Target, Protein F-93: MKSTPFFYPEAIVLAYLYDNEGIATYDLYKKVNAEFPMSTATFYDAKKFLIQEGFVKERQERGEKRLYLTEKGKLFAISLKTAIETYKQIKKR
Starting nanobody, numbered sequentially along the chain: QVQLQESGGGLVQAGGSLRLSCAASGTIDSILFRGWYRQAPGKERELVASITGVGITNYADSVKGRFTISRDNAKNTVYLQMNSLKPEDTAVYYCAVLSMIPTDRPRFLLYWGQGTQVTVSS

Here is the predicted structure of the unmutated complex.
Amino acid sequence: MKSTPFFYPEAIVLAYLYDNEGIATYDLYKKVNAEFPMSTATFYDAKKFLIQEGFVKERQERGEKRLYLTEKGKLFAISLKTAIETYKQIKKR
Amino acid sequence: QVQLQESGGGLVQAGGSLRLSCAASGTIDSILFRGWYRQAPGKERELVASITGVGITNYADSVKGRFTISRDNAKNTVYLQMNSLKPEDTAVYYCAVLSMIPTDRPRFLLYWGQGTQVTVSS
Repeated sequence: MKSTPFFYPEAIVLAYLYDNEGIATYDLYKKVNAEFPMSTATFYDAKKFLIQEGFVKERQERGEKRLYLTEKGKLFAISLKTAIETYKQIKKR
Repeated sequence: QVQLQESGGGLVQAGGSLRLSCAASGTIDSILFRGWYRQAPGKERELVASITGVGITNYADSVKGRFTISRDNAKNTVYLQMNSLKPEDTAVYYCAVLSMIPTDRPRFLLYWGQGTQVTVSS
């Protein structure tokens, strides 16, 4: 089975931010990579895309770059997270 | 360019039912999900229900057991069956589709309908 469109790196990164607002950028990478392996280049490209498209914002706080959902991002992140979590349960079977 | 058109809104008594439809004017490839959102006066827009390209659904807690999202891919249409309506469901309901074109410069394509008013009287 080939991957489906809703598992693009950009969708995965957006979904994983749902319950992790304020996380340091590299810590989000580690969480994502543990479940959906990707290069650092792929992850940072996905982050850049999400910022450019207005789903994610990045702030410098306490010496680190930290990620937040925008209002636009909040509208869509939970639906993507639900899809990803359902897929993971199916794959374990 | 693909456009979304909602229909089926209106005035209904509490306890009643409505069925919203959202038709796309053409095929949208690589759909991540389709969804219904609503916005009441003075409130932020919120997710009501969504369905992914592979049929996985999500519902707001306030509508679980009362609302059902479904799709007809052949007609490029998504539906929201709203049962046991309450005055608190009064809002403008918006259809949305999020798709992604995976290229050298990937793009999200976000489509919104114009909205349809649902008014539930007590």
The structures and the changes in binding described here were all predicted by computation; none was measured.

## Design 1: S50N/N58Q/R107K

Two changes fell in CDR2. S50 made a hydrogen bond to the target's S79, and N58 packed against T82 one helical turn along. The third, R107K, was in CDR3, where R107 only brushed F49. This design was predicted to bind much worse than the starting nanobody, which stayed the baseline. The model couldn't place the new side chains reliably, so their contacts can't be read. Lysine keeps the positive charge of arginine, so lost charge is not the explanation. The longer side chains at 50 and 58 may have been too large for their places.

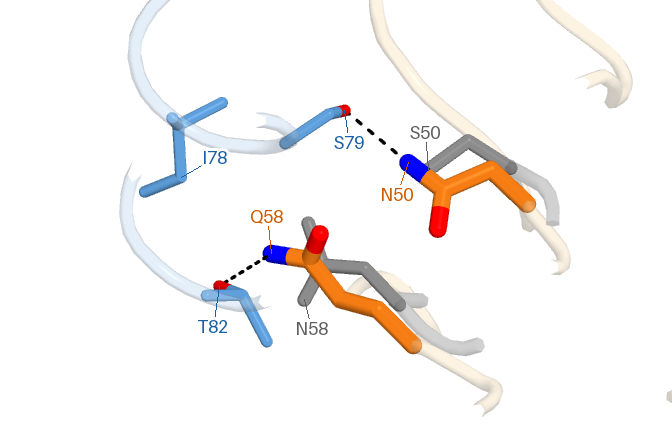
Close-up of S50N and N58Q near target residues I78, S79 and T82, with the old side chains in gray, the new ones in orange and the target in blue. Throughout, dashed lines are the polar contacts of just the one model drawn; some don't hold up in repeat predictions, and the text doesn't count them.

## Design 2: N58F/P106I/R107Y

N58 in CDR2, still against T82, became a large aromatic. In CDR3, P106, which packed on the target's F49, became isoleucine, and neighboring R107, with its slight touch on F49, became tyrosine. The predicted effect was strongly negative, and the baseline was kept. No trustworthy placement came out for any of the three. One possibility is that the added bulk at 58 didn't fit beside T82, but the three changes can't be separated.

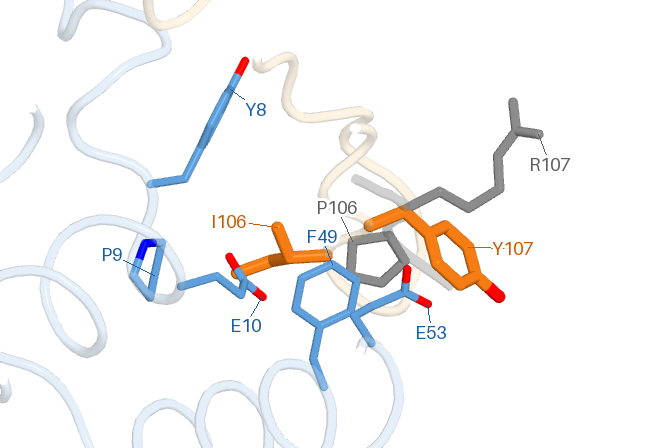
P106I and R107Y laid onto the earlier design's pose, near target residues Y8, P9, E10, F49 and E53.

## Design 3: F33N/N58T

F33 in CDR1 packed on F76, S79 and L80 of the target, and N58 in CDR2 packed on T82. The changes put a polar amide at 33 and a smaller hydroxyl side chain at 58. Binding was predicted to be worse, so the baseline did not move. The new contacts were too uncertain to interpret. Asparagine is a poor chemical match for F76 and L80, which probably favor a hydrophobic partner, though N58T may have contributed.

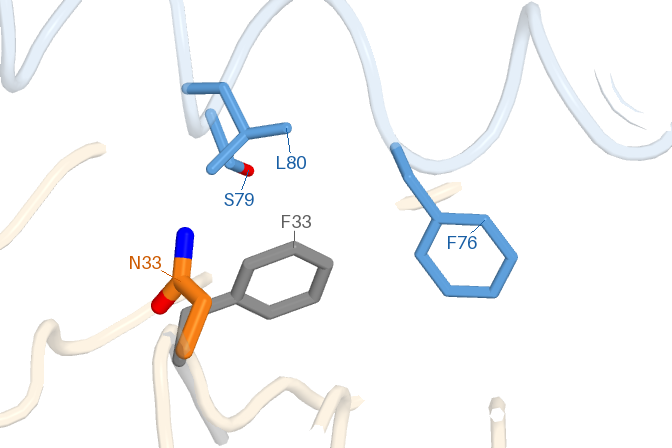
F33N laid onto the earlier design's pose, near target residues F76, S79 and L80.

## Design 4: T52W/M100I

T52 in CDR2 made only a light contact with the target's A83. M100 in CDR3 packed on Y8, E10 and F49. The changes were to a very large aromatic at 52 and a shorter, branched hydrophobic at 100. This design was predicted to bind far worse and was not carried forward. Neither new residue was modelled with confidence. Tryptophan may simply have been too big for the space T52 occupied, but the share owed to M100I is unknown.

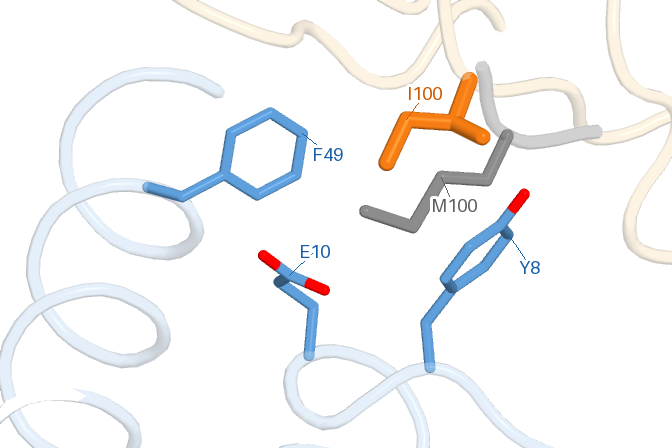
Close-up of M100I near target residues Y8, E10 and F49.

## Design 5: P106G/L110I

Both changes were in CDR3. P106 packed on the target's F49, and L110 packed on F76. Glycine removed the side chain at 106, while isoleucine kept 110 hydrophobic. The predicted effect was close to neutral, and the baseline remained in place. G106 kept only a faint contact with F49, whereas I110 held F76 and added F55. The gain at one position may have offset the loss at the other, or neither may have mattered much.

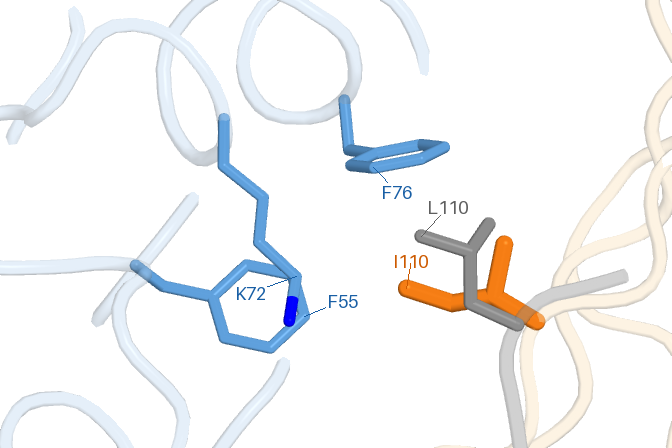
Close-up of L110I near target residues F55, K72 and F76.

## Design 6: S50L/N58D

The same CDR2 pair as in the first design was changed again: S50, hydrogen-bonded to the target's S79, to a hydrophobic leucine, and N58, packed on T82, to a negatively charged aspartate. The design was predicted to bind much worse, leaving the baseline unchanged. The model gave no dependable position for either residue. Leucine cannot make the side-chain hydrogen bond that serine made to S79, which is a likely part of the cost.

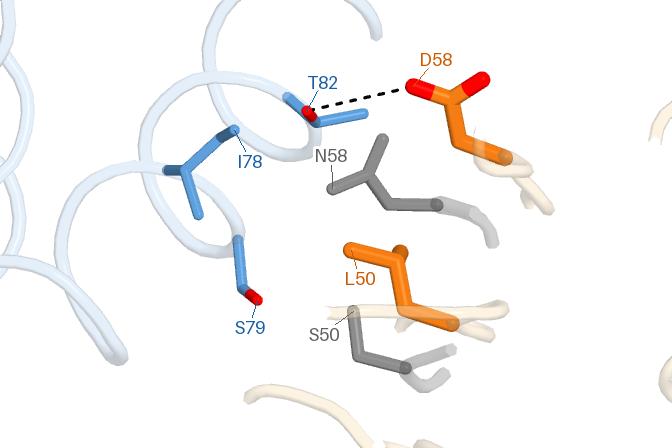
Close-up of S50L and N58D near target residues I78, S79 and T82.

## Design 7: P106S/R107T

Here two neighbors in CDR3 became small hydroxyl residues. P106 had packed on F49 of the target, and R107 had just touched it. The predicted effect was negative and large, so the baseline stood. The new contacts could not be assigned with any confidence. Since P106G had come through almost neutral alongside L110I, the loss of arginine is the likelier problem, but this design does not prove it.

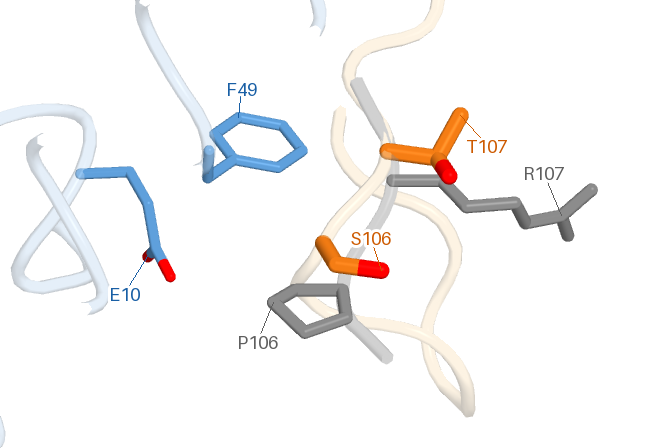
Close-up of P106S and R107T near target residues E10 and F49.

## Design 8: L98F/L110V

L98, at the start of CDR3, made only slight contact with the target's F55 and F76. L110, at the other end of the loop, packed on F76. The changes enlarged the first and trimmed the second, both staying hydrophobic. Binding was predicted to be better, and this design became the new baseline. F98 now packed on F76 and L80, and V110 still packed on F76. T52 gained T82 and A83, and M100 gained F7, while I56 lost A83 and T86 and N58 lost T82. The larger aromatic at 98 probably suited this hydrophobic surface, though L110V came with it.

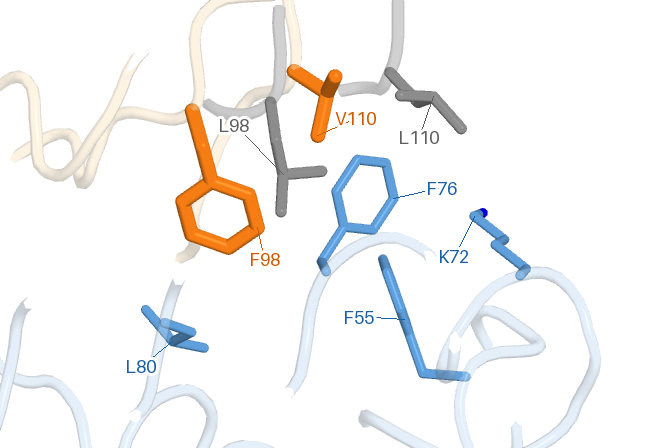
Close-up of L98F and L110V near target residues F55, K72, F76 and L80.

## Design 9: L32V/T52V

In the new baseline, L32 in CDR1 packed on the target's F7, and T52 in CDR2 packed on T82 and A83. Both became valine, a smaller hydrophobic at 32 and a swap of hydroxyl for methyl at 52. This design was predicted to bind better and was carried forward. V52 kept both of its contacts, but V32 only grazed F7, L80 and A83, and N58 no longer packed on I78. The listed contacts, if anything, thinned out, so they do not explain the gain.

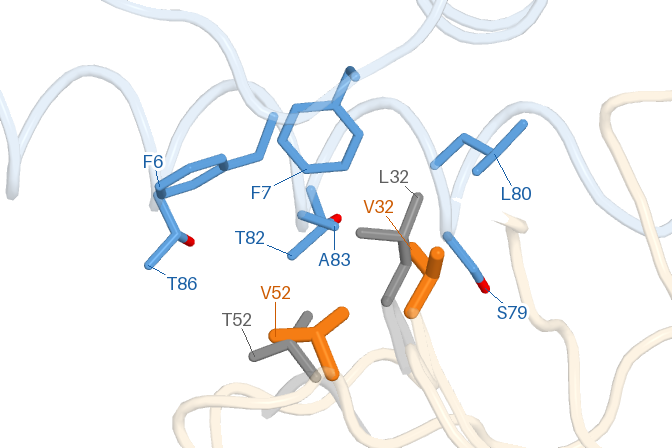
Close-up of L32V and T52V near target residues F6, F7, S79, L80, T82, A83 and T86.

## Design 10: V52T/M100L/T103R

V52 packed on the target's T82 and A83, and V52T restored the original threonine. In CDR3, M100 packed on F7 and A11, and T103 made a hydrogen bond to Y8 through its own backbone. Leucine and arginine replaced them. No real change in binding was predicted, and the baseline was retained. T52 held the same contacts, L100 kept F7 but not A11, and R103 had no lasting contact. N58 regained I78, which may have balanced the losses.

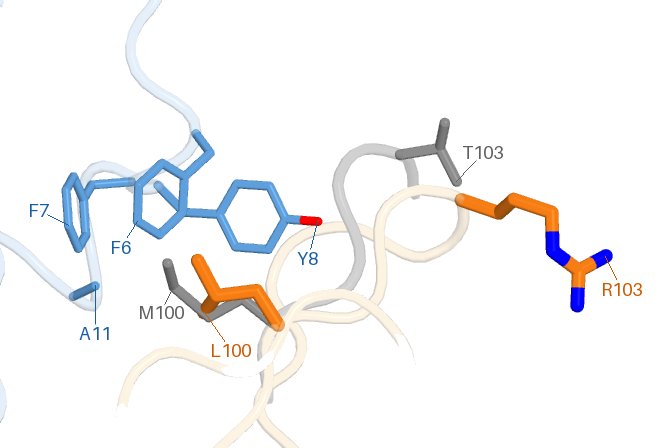
Close-up of M100L and T103R near target residues F6, F7, Y8 and A11.

## Design 11: V52T/I56G/I101G

V52T appeared again, at a residue packed on T82 and A83. I56, also in CDR2, packed on T82, and I101 in CDR3 made a backbone hydrogen bond to the target's Y8. Both isoleucines became glycine. The predicted effect was positive, and all three changes entered the baseline. T52 kept its contacts, while G56 and G101 did little more than graze T82 and Y8. Around them, N58 packed on I78, M100 made a backbone hydrogen bond to Y8, and P106 packed on Y8. T103 lost its backbone hydrogen bond to Y8, and R107 its packing there. Removing two bulky side chains may have let their neighbors settle closer to the target.

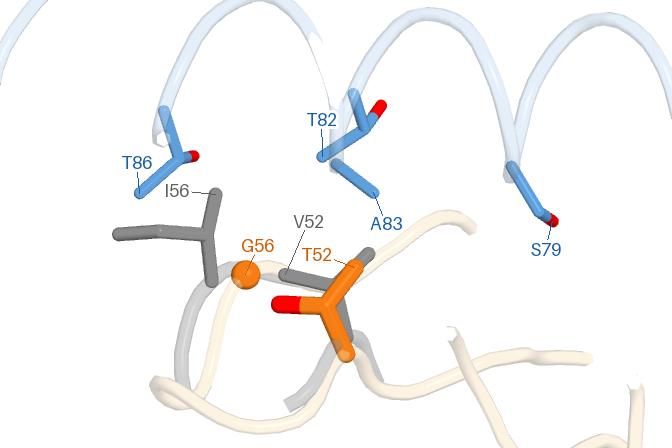
Close-up of V52T and I56G near target residues S79, T82, A83 and T86.

## Design 12: F98W/F108R

Both changes were in CDR3. F98 packed on F76 and L80. F108 packed on E10, A11, F49, L50 and F55, and its backbone hydrogen-bonded to E10. Tryptophan replaced the first and arginine the second. Binding was predicted to be worse, so the baseline was kept. W98 spread over A11, L14, F55, F76 and L80, yet R108 lost all steady contact with the target. A charged side chain is a poor match for the hydrophobic surroundings F108 had filled, which probably outweighed whatever W98 added.

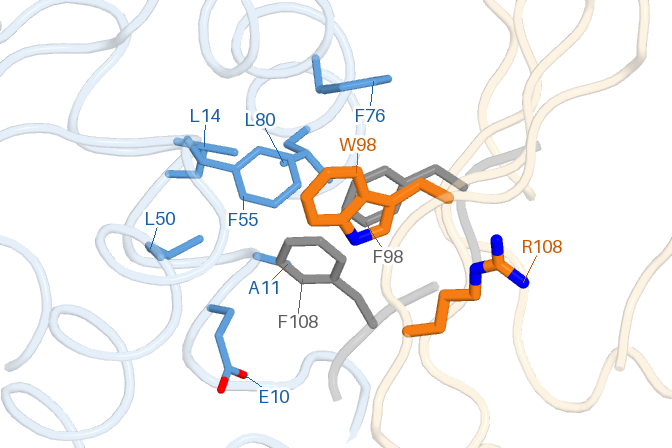
Close-up of F98W and F108R near target residues E10, A11, L14, L50, F55, F76 and L80.

## Design 13: F33W/V54Q

F33 in CDR1 still packed on F76, S79 and L80, and V54 in CDR2 packed on the target's T86. The changes were to a larger aromatic and a longer polar residue. This design was predicted to bind far worse, and the baseline did not change. The model settled on no reliable contacts for either. Tryptophan may be too large where phenylalanine fitted, but V54Q could equally be responsible.

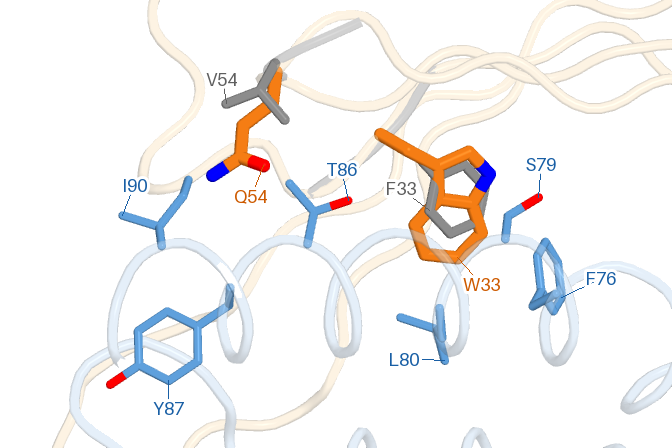
F33W and V54Q laid onto the earlier design's pose, near target residues F76, S79, L80, T86, Y87 and I90.

## Design 14: M100F/P106G

M100 packed on F6, F7, Y8 and A11, with a backbone hydrogen bond to Y8, and P106 packed on Y8. Phenylalanine and glycine took their places in CDR3. The design was predicted to bind about as well as the baseline, which was left as it was. F100 kept F7, Y8 and A11, while G106 had no steady contact. R107 lost its salt bridge with D45 but packed on Y8, and the backbone of G101 picked up a hydrogen bond to Y8. These gains and losses may roughly cancel.

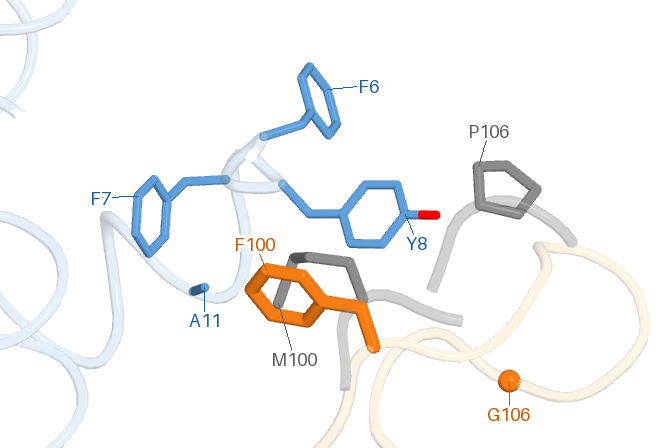
Close-up of M100F and P106G near target residues F6, F7, Y8 and A11.

## Design 15: T52V/P102M

T52 in CDR2 packed on the target's T82 and A83, and P102 in CDR3 lightly touched Y8. Valine and methionine replaced them. Binding was predicted to be worse, and neither change was kept. V52 held the same two contacts and M102 the same light touch; the one listed loss was P106's packing on Y8. That is little to account for the drop, and valine at 52 had already appeared in a design predicted to improve.

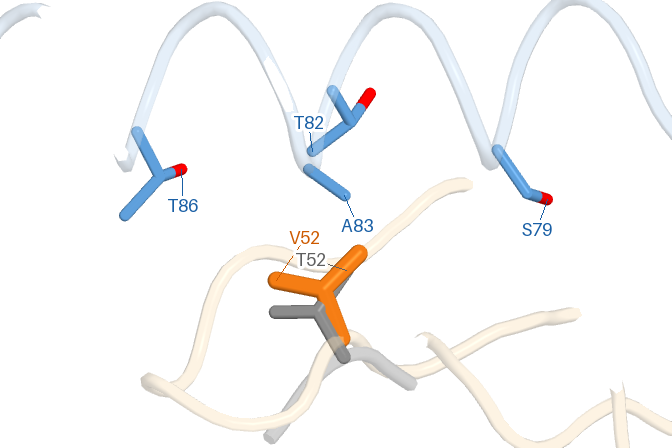
Close-up of T52V near target residues S79, T82, A83 and T86.

## Design 16: N58I/R107I

N58 now packed on I78 and hydrogen-bonded to T82. R107 packed on E10 and F49 and formed salt bridges with the acidic E10 and D45. Isoleucine replaced both. The predicted effect was strongly negative, and the baseline stayed. I58 packed on I78, S79 and T82 but lost the hydrogen bond, while I107 barely met Y8. An uncharged side chain cannot replace arginine's salt bridges, so extra packing at 58 probably could not compensate.

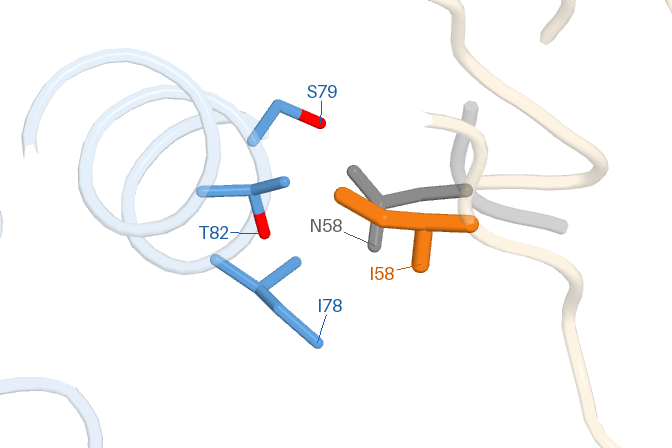
Close-up of N58I near target residues I78, S79 and T82.

## Design 17: S50T/V110A

S50 hydrogen-bonded to the target's S79, and V110 packed on F76. Threonine keeps a hydroxyl but adds a methyl, and alanine is a smaller hydrophobic. The design was predicted to bind much worse and was set aside. Neither residue could be placed with confidence. Both positions may be sensitive to small differences in size, though either change alone could have caused the loss.

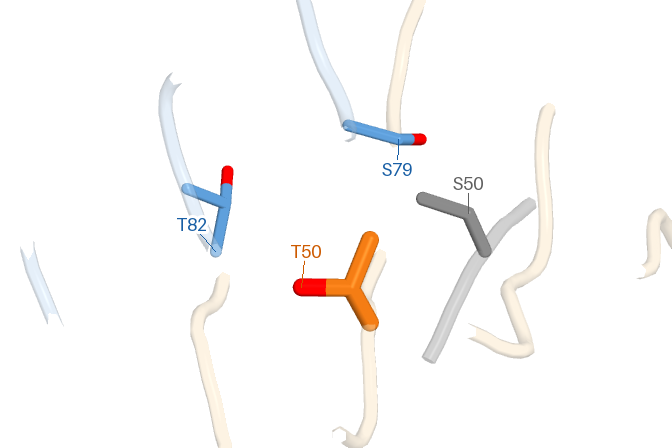
Close-up of S50T near target residues S79 and T82.

## Design 18: S50A/R107S

S50, with its hydrogen bond to S79, became alanine. R107, packed on E10 and F49 and salt-bridged to E10 and D45, became serine. Binding was predicted to be far worse, and the baseline was unchanged. A50 merely touched S79, and S107 kept F49 alone. N58 also lost I78, and M100 its backbone hydrogen bond to Y8. The loss of a hydrogen bond and of arginine's charge together offers a plausible reason.

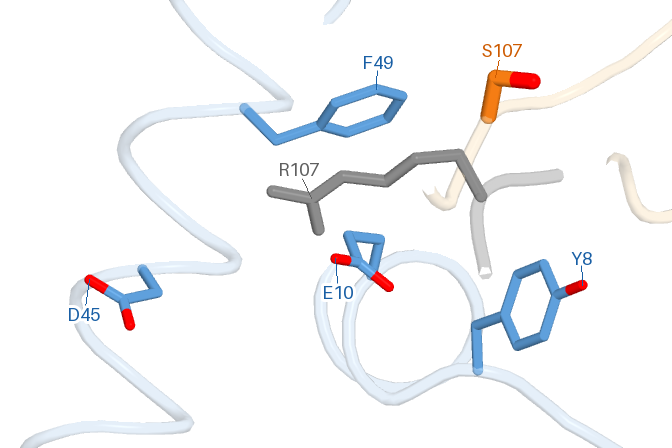
Close-up of R107S near target residues Y8, E10, D45 and F49.

## Design 19: R107W/V110P

R107, with the same contacts to E10, F49 and D45, became tryptophan, and V110, packed on F76, became proline. The predicted effect was negative and large, so the baseline held. The new contacts could not be trusted. Tryptophan is uncharged and cannot form arginine's salt bridges, but the proline may also have done harm.

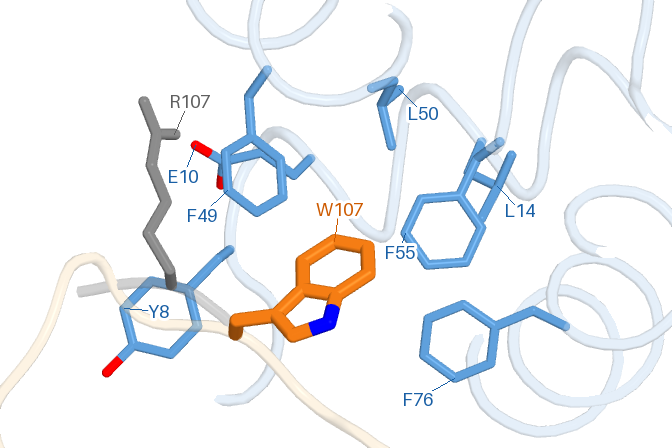
Close-up of R107W near target residues Y8, E10, L14, F49, L50, F55 and F76.

## The final design

The best design was the eleventh, predicted to bind far better than the starting nanobody. It differs from the start by L32V/I56G/L98F/I101G/L110V; position 52 ended as the original threonine.

Final nanobody: QVQLQESGGGLVQAGGSLRLSCAASGTIDSIVFRGWYRQAPGKERELVASITGVGGTNYADSVKGRFTISRDNAKNTVYLQMNSLKPEDTAVYYCAVFSMGPTDRPRFLVYWGQGTQVTVSS

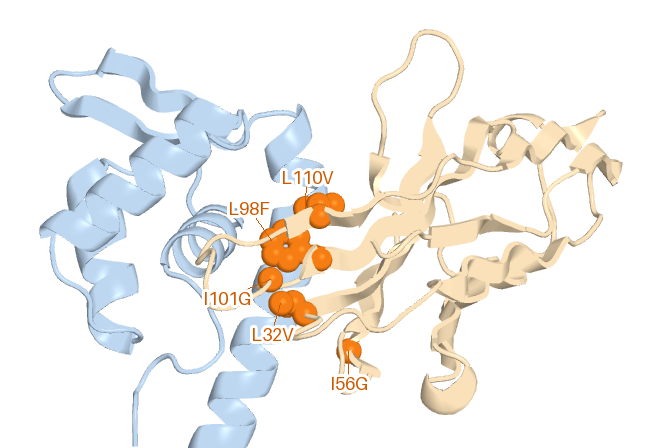
The whole final complex, with the target in pale blue, the binder in pale orange and the side chains that differ from the start as orange spheres.

## What this target wants from a binder

Changes always came in groups, so these lessons are what the predictions favor, not proof about single residues.

The target offers a hydrophobic surface around F76 and L80. The predictions favor phenylalanine at 33, since both N and W there came with losses, and a hydrophobic residue at 98, where F arrived with a gain and W remains unresolved. At 110, V or I looks suitable, while A and P appeared only in much weaker designs. F108 fills a second hydrophobic area around F49, L50 and F55, where a charge is best avoided. Y37 and W112, which contact L75 and F76, were never varied.

Position 50 seems to want a small side chain with a hydroxyl facing S79: N, L, T and A all came with large predicted losses. N58 is best left alone, as five different replacements all accompanied weaker binding. R107 is best kept too. Its salt bridges to E10 and D45 in the final design suit a positive charge, and all six replacements came with large losses, although lysine was tried only in the starting design.

Other positions look more forgiving. M100 near F7 and Y8 accepted L or F with little change, and P106 accepted G twice. T and V both appeared at 52 in improved designs, whereas W there came with a large loss. Small residues at 32, 56 and 101 came with gains, so the predictions favor avoiding unneeded bulk there.